# Fitting a nanobody to a Copia-like N-terminal domain

How do you cover a largely hydrophobic helical surface while satisfying the glutamate that sits in it? Burying nonpolar side chains is generally favorable, but taking water away from a carboxylate is costly. That is the problem this site poses on the target, a Retrotransposon Copia-like N-terminal domain-containing protein from Phaseoleae. Every structure and binding effect here comes from computation rather than experiment.

Target sequence: MASLGPILPISGTPTITTEKLNGKNYLSWAASMELWFLGQGYHNHLEMEDPEGSDESRAKWKKLDFQLCVVLWQSVETGILGTLRAFKTCYSFWKKAQNIYANDI

Starting nanobody (VHH): QVQLVESGGGLVQAGGSLRLSCTASGRTFSIVNMAWFRQAPGKEREFLATVIWSDGNTYYMDSVKGRFTISRDKGKNTVYLQMDSLKPEDTAVYYCTALALYRGLKRYWGQGTQVTVSS

Numbering runs sequentially along each chain, not by an antibody scheme. Mutations are always in the binder, and each design builds on the current lead, initially the starting nanobody.

## Design 1: Position 101

Leu101 to Trp enlarges a CDR3 residue that has no lasting contact with the target. The mutation is predicted to weaken binding and is dropped.

The indole reaches target Gln98, Ala102 and Ile105, but the nanobody shifts and its Phe47 loses target Pro14. In this background, accommodating the ring may cost more than it gains.

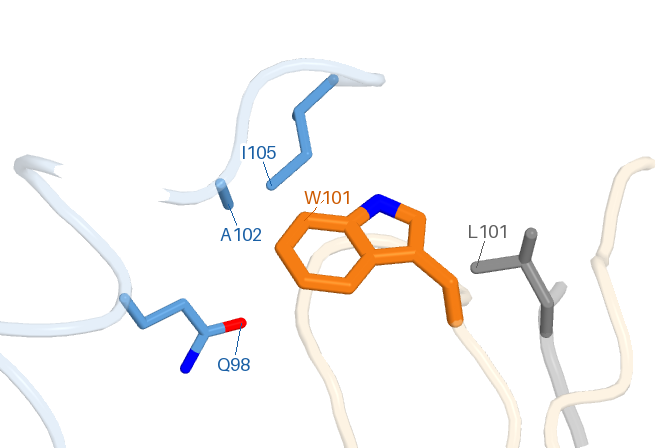
Leu101 to Trp, with the old side chain gray, the new one orange, and target Gln98, Ala102 and Ile105 blue. Here and below, any dashes link polar atoms that lie close in one sampled model; the text follows the consensus of the predictions, so the two can differ.

## Design 2: Position 99

Leu99 in CDR3 rests against target Ala31 and Glu34. Mutating Leu99 to Asn should make predicted binding much weaker, so leucine stays.

Asn99 hydrogen-bonds to target Glu34, and binder Phe47 gains target Leu35. Apparently neither repays the lost nonpolar packing.

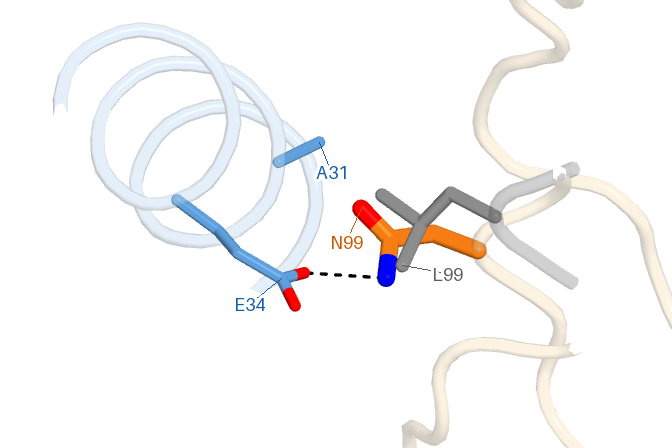
Leu99 to Asn beside target Ala31 and Glu34.

## Design 3: Positions 59, 105 and 107

This design combines Tyr59 to Gln in CDR2 with Leu105 to His and Arg107 to Asn in CDR3. Tyr59 grazes target Pro14 and Thr15, Leu105 contacts target Leu27, and Arg107 lies against target Leu38 while forming a salt bridge with Glu34. Modelled recognition is far poorer, and none is kept.

No reliable binding arrangement emerges. Losing both a charge pair and hydrophobic cover is a plausible cause, but the mutations cannot be judged separately.

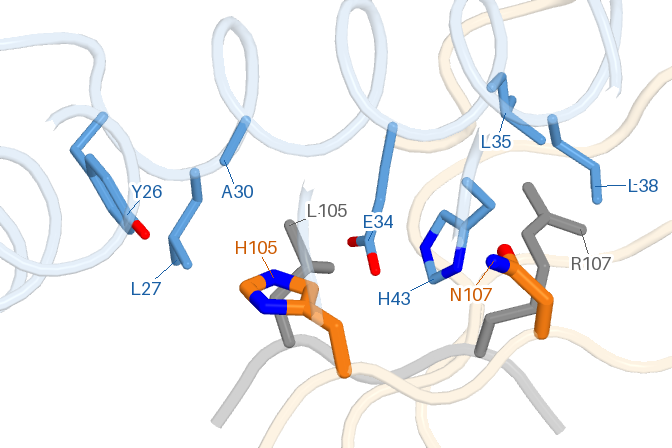
Arg107 to Asn and Leu105 to His, with target residues including Leu27, Glu34 and Leu38.

## Design 4: Positions 33, 52 and 102

Each CDR changes: Asn33 to Tyr, Ile52 to Val and Tyr102 to Asp. Asn33 brushes target Ala31 and Leu35, Ile52 brushes that same leucine, and Tyr102 has no steady partner. Think of the set as a predicted downgrade, leaving the current lead in place.

Tyr33 covers target Ala31 and Leu35 and hydrogen-bonds to Glu34, while Val52 and Asp102 make no stable contact. Further contacts appear elsewhere, so the interface does not readily explain the loss.

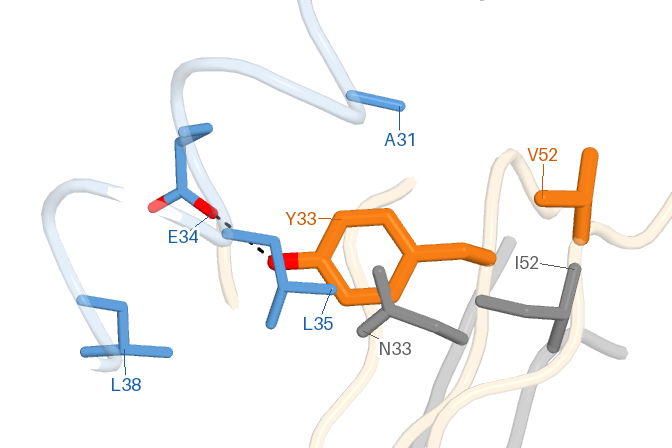
Asn33 to Tyr and Ile52 to Val near target Ala31, Glu34, Leu35 and Leu38.

## Design 5: Positions 59 and 101

Tyr59 to Gln is paired with Leu101 to Trp. The tyrosine only skims target Pro14 and Thr15, and the leucine has no regular contact. This variant is expected to bind more tightly than the current lead, and replaces it.

Gln59 hydrogen-bonds to the backbone and side chain of target Thr15, while Trp101 meets target Gln98, Ala102 and Ile105. Only Gln59 separates this from design 1, so glutamine helps when the tryptophan is present, perhaps by steadying the other end of the interface.

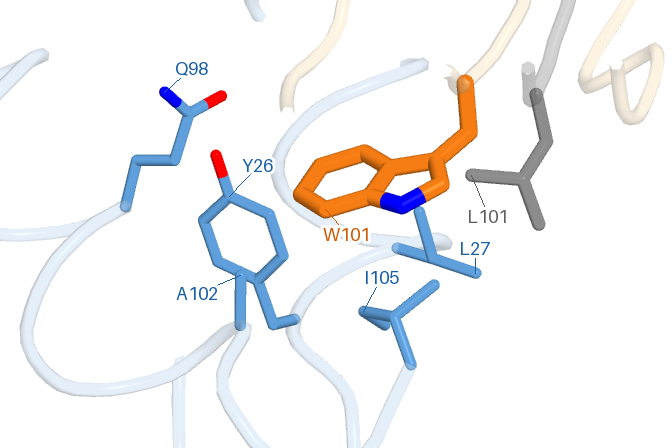
Leu101 to Trp among target Tyr26, Leu27, Gln98, Ala102 and Ile105.

## Design 6: Positions 32, 99 and 107

The mutations are Val32 to Leu in CDR1, Leu99 to Ile and Arg107 to Ser. Val32 touches target Leu27, Leu99 covers target Ala31 and Glu34, and Arg107 pairs with that glutamate and touches target Leu38. With these changes, the binder's predicted grip is worse, and all are discarded.

Leu32 and Ile99 both reach more of the helix, and Ser107 hydrogen-bonds to target Glu34. Those neutral bonds may be a poor substitute for the salt bridge, though that mutation is not isolated.

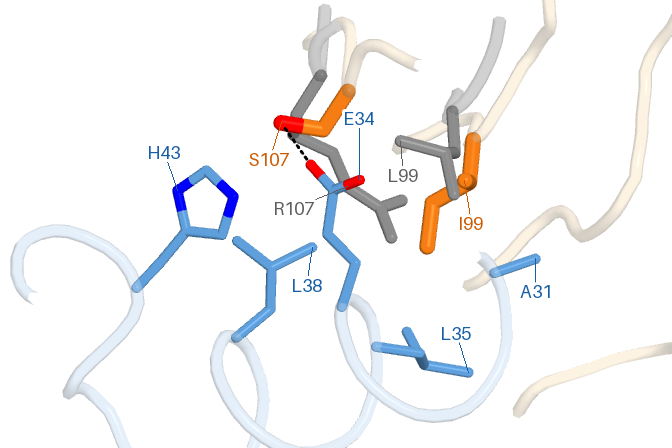
Leu99 to Ile and Arg107 to Ser, with target Ala31, Glu34, Leu35, Leu38 and His43.

## Design 7: Positions 33 and 50

Asn33 to Gly removes a side chain that grazes target Ala31, and Thr50 to Ile enlarges a CDR2 residue seated on target Leu35. Together they greatly weaken predicted binding and are not retained.

The nanobody cannot be placed with confidence. Glycine might loosen CDR1, or isoleucine might crowd the target helix.

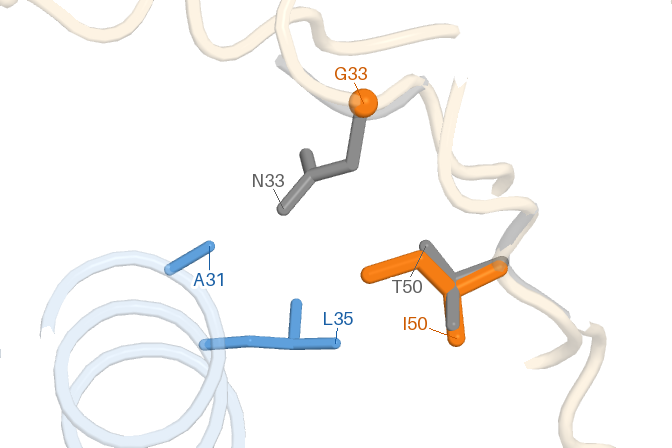
Thr50 to Ile and Asn33 to Gly, overlaid on the earlier design's pose, with target Ala31 and Leu35.

## Design 8: Positions 33, 104 and 105

Here Asn33 to Phe joins Gly104 to Ser and Leu105 to Lys. Asn33 and Gly104 lightly touch target Ala31 and Gln98 respectively. Leu105 now sits on target Ala30, with its backbone hydrogen-bonded to target Gln98. Adding these mutations is expected to make binding far weaker, so the current lead stands.

The modelled complex is too uncertain to read. One possible cause is lysine's charge arriving on a nonpolar patch.

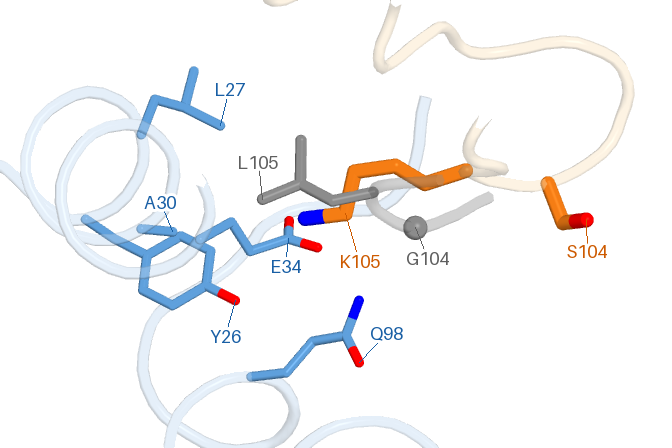
Leu105 to Lys and Gly104 to Ser, with target residues including Leu27, Ala30 and Gln98.

## Design 9: Positions 99 and 105

Leu99 to Ala shortens the side chain over target Ala31 and Glu34, while Leu105 to Gln puts an amide in place of the leucine on target Ala30. In this variant, computed recognition is much poorer, and both leucines stay.

Ala99 hardly reaches target Ala31, Gln105 lies against target Leu27, and the binder repositions. New contacts elsewhere seem unable to replace the leucines' hydrophobic bulk, consistent with design 2.

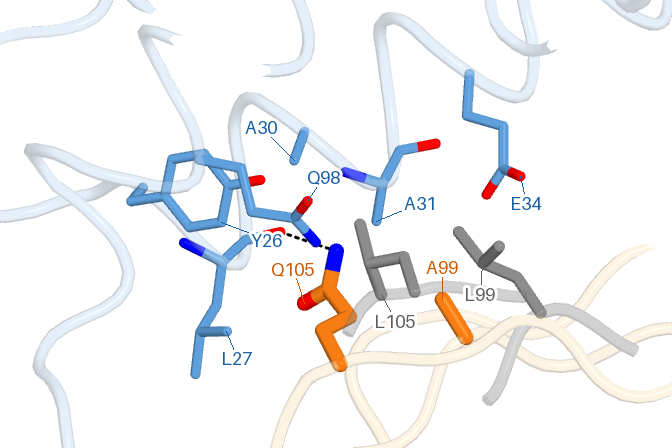
Leu105 to Gln and Leu99 to Ala, with target residues including Leu27, Ala30, Ala31 and Glu34.

## Design 10: Position 29

Phe29 to Ser changes a CDR1 residue with no persistent target contact. Count it as a predicted upgrade to binding, and the variant becomes the current lead.

Ser29 makes no steady contact either, but binder Trp101 adds target Tyr26 and Leu27. The benefit is presumably indirect, perhaps through how the loops settle.

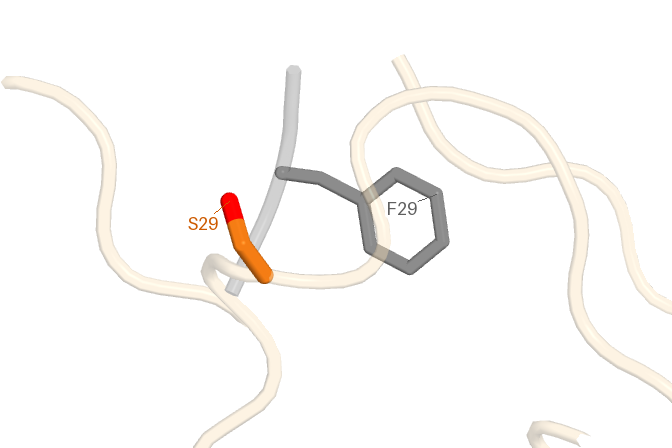
Phe29 to Ser, with the old binder overlaid on the new pose and no target residue close enough to draw.

## Design 11: Positions 59 and 101

Gln59 to Tyr and Trp101 to Leu restore the starting residues. Gln59 now only brushes target Thr15 and Thr17, whereas Trp101 spans target Tyr26, Leu27, Gln98, Ala102 and Ile105. The variant is predicted to bind far less tightly than the current lead and is set aside.

Leu101 holds only target Leu27, and Tyr59 meets target Leu35. The nanobody shifts, losing contacts from its Val32, Phe47 and Thr50, which suggests that the replaced pair helps set its orientation.

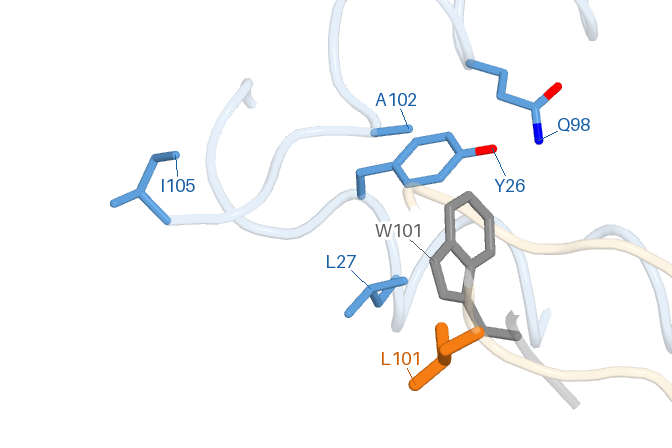
Trp101 to Leu beside target Tyr26, Leu27, Gln98, Ala102 and Ile105.

## Design 12: Position 104

Gly104 to Pro restricts the CDR3 backbone where it skims target Gln98. With proline, the modelled grip is about the same, and the current lead is unchanged.

Pro104 makes the same glancing contact, while binder Trp101 loses target Gln98. The loop seems to tolerate stiffening, and that lost contact appears dispensable.

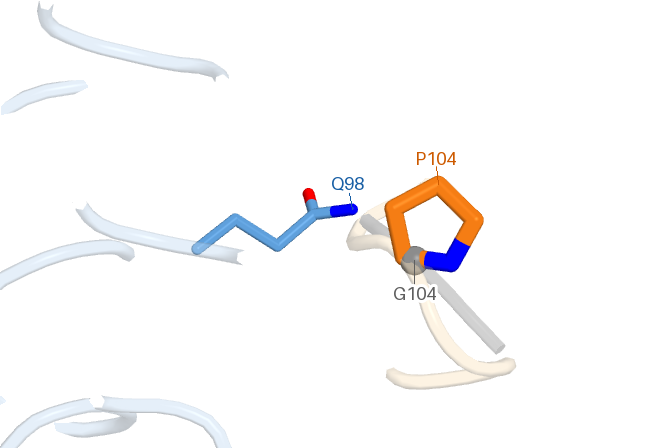
Gly104 to Pro next to target Gln98.

## Design 13: Positions 52, 103 and 104

Ile52 to Thr in CDR2 accompanies Arg103 to Lys and Gly104 to Pro in CDR3. Ile52 has no stable contact, and the other two just reach target Gln98. The combination improves predicted binding, and all three carry forward.

Lys103 lies against target Ile105 and hydrogen-bonds to its backbone. Binder Leu105 gains target Leu27, while Trp101 again loses target Gln98. Lysine is the likeliest contributor, since Thr52 has no steady partner and proline alone is neutral, but it is not tested separately.

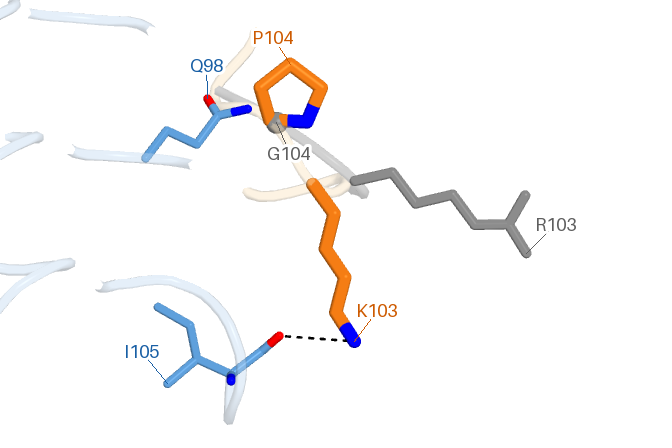
Arg103 to Lys and Gly104 to Pro with target Gln98 and Ile105.

## Design 14: Positions 101, 103 and 104

Trp101 to Leu, Lys103 to Arg and Pro104 to Gly restore the original CDR3. Trp101 covers target Tyr26, Leu27, Ala102 and Ile105, Lys103 holds that isoleucine, and Pro104 grazes target Gln98. These reversions are expected to make binding much weaker and are dropped.

Leu101 retains only target Leu27, which binder Leu105 loses, and Arg103 finds no lasting partner. Releasing the target's C-terminal end probably accounts for much of the drop.

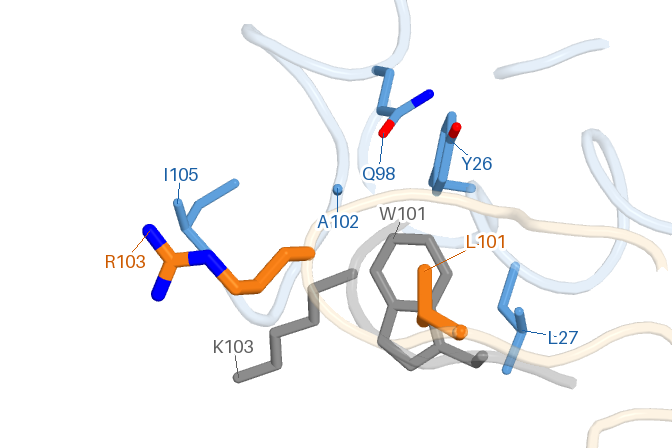
Trp101 to Leu and Lys103 to Arg, with target Tyr26, Leu27, Gln98, Ala102 and Ile105.

## Design 15: Position 107

Arg107 to Lys keeps the positive charge on a residue that pairs with target Glu34 and leans on target Leu38. Predicted recognition is poorer in this variant, so arginine stays.

Lysine preserves both interactions, but the binder moves and its Leu105 leaves target Leu27, even as other contacts form. Charge alone seems insufficient, and arginine's longer reach and flat guanidinium group may position the binder better.

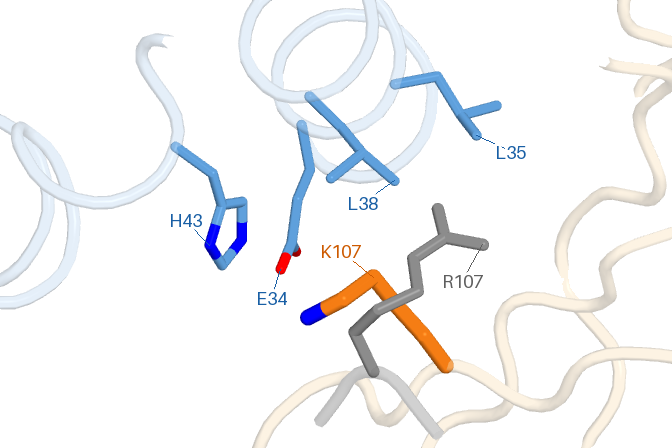
Arg107 to Lys with target Glu34, Leu35, Leu38 and His43.

## Design 16: Position 101

Trp101 to Leu, on its own, replaces the ring touching target Tyr26, Leu27, Ala102 and Ile105. This variant is computed to bind far less tightly than the current lead and is not kept.

Leucine reaches only target Leu27, and binder Lys103 loses its hydrogen bond to target Ile105. This isolates tryptophan's value in this background, where it probably bridges two target segments and supports the nearby lysine.

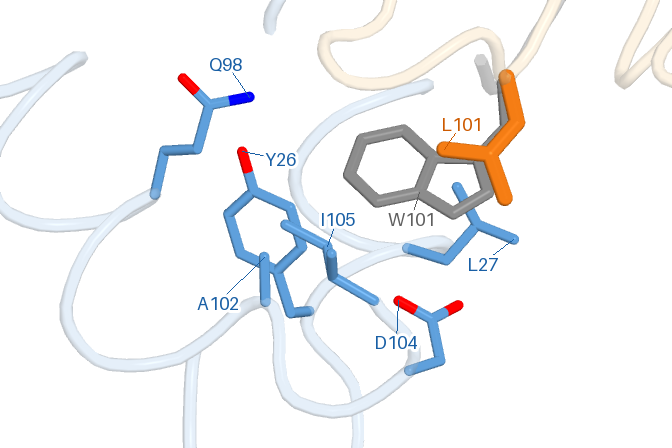
Trp101 to Leu, with target residues including Tyr26, Leu27, Ala102 and Ile105.

## The resulting nanobody

Design 13 is the best overall, with a confidently modelled interface and far better predicted binding than the start. It carries Phe29 to Ser, Ile52 to Thr, Tyr59 to Gln, Leu101 to Trp, Arg103 to Lys and Gly104 to Pro.

Final sequence: QVQLVESGGGLVQAGGSLRLSCTASGRTSSIVNMAWFRQAPGKEREFLATVTWSDGNTQYMDSVKGRFTISRDKGKNTVYLQMDSLKPEDTAVYYCTALAWYKPLKRYWGQGTQVTVSS

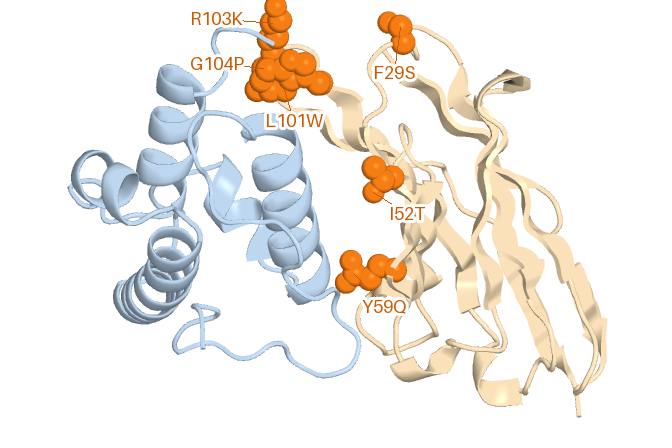
The final complex, with the target pale blue, the binder pale orange and side chains that differ from the start as orange spheres.

## What this target wants from a binder

The predictions favor hydrophobic cover along the target helix from Leu27 to Gly39. Binder Val32, Leu99 and Leu105 cover one end, while Thr50 and framework Phe37, Phe47 and Trp109 gather around target Leu35 and Leu38. For target Glu34, the preferred partner is arginine at binder position 107, even over lysine.

Around this core, they favor a broad aromatic at binder position 101, where tryptophan links target Tyr26 and Leu27 to Ala102 and Ile105. It loses when added alone to the start but helps alongside Gln59, whose amide can hydrogen-bond to target Thr15. Binder Ser29 appears to help indirectly, and Lys103 probably adds a hold on the target's C-terminus.

The predictions argue against shrinking Trp101 once it is established, or trading Leu99 for a small or polar residue. Polar replacements for binder Leu105 and substitutions at Asn33 or Thr50 also fare poorly, though they are tested only in combinations. Avoid judging a mutation by its new contacts alone, since several designs gain them and still lose predicted affinity.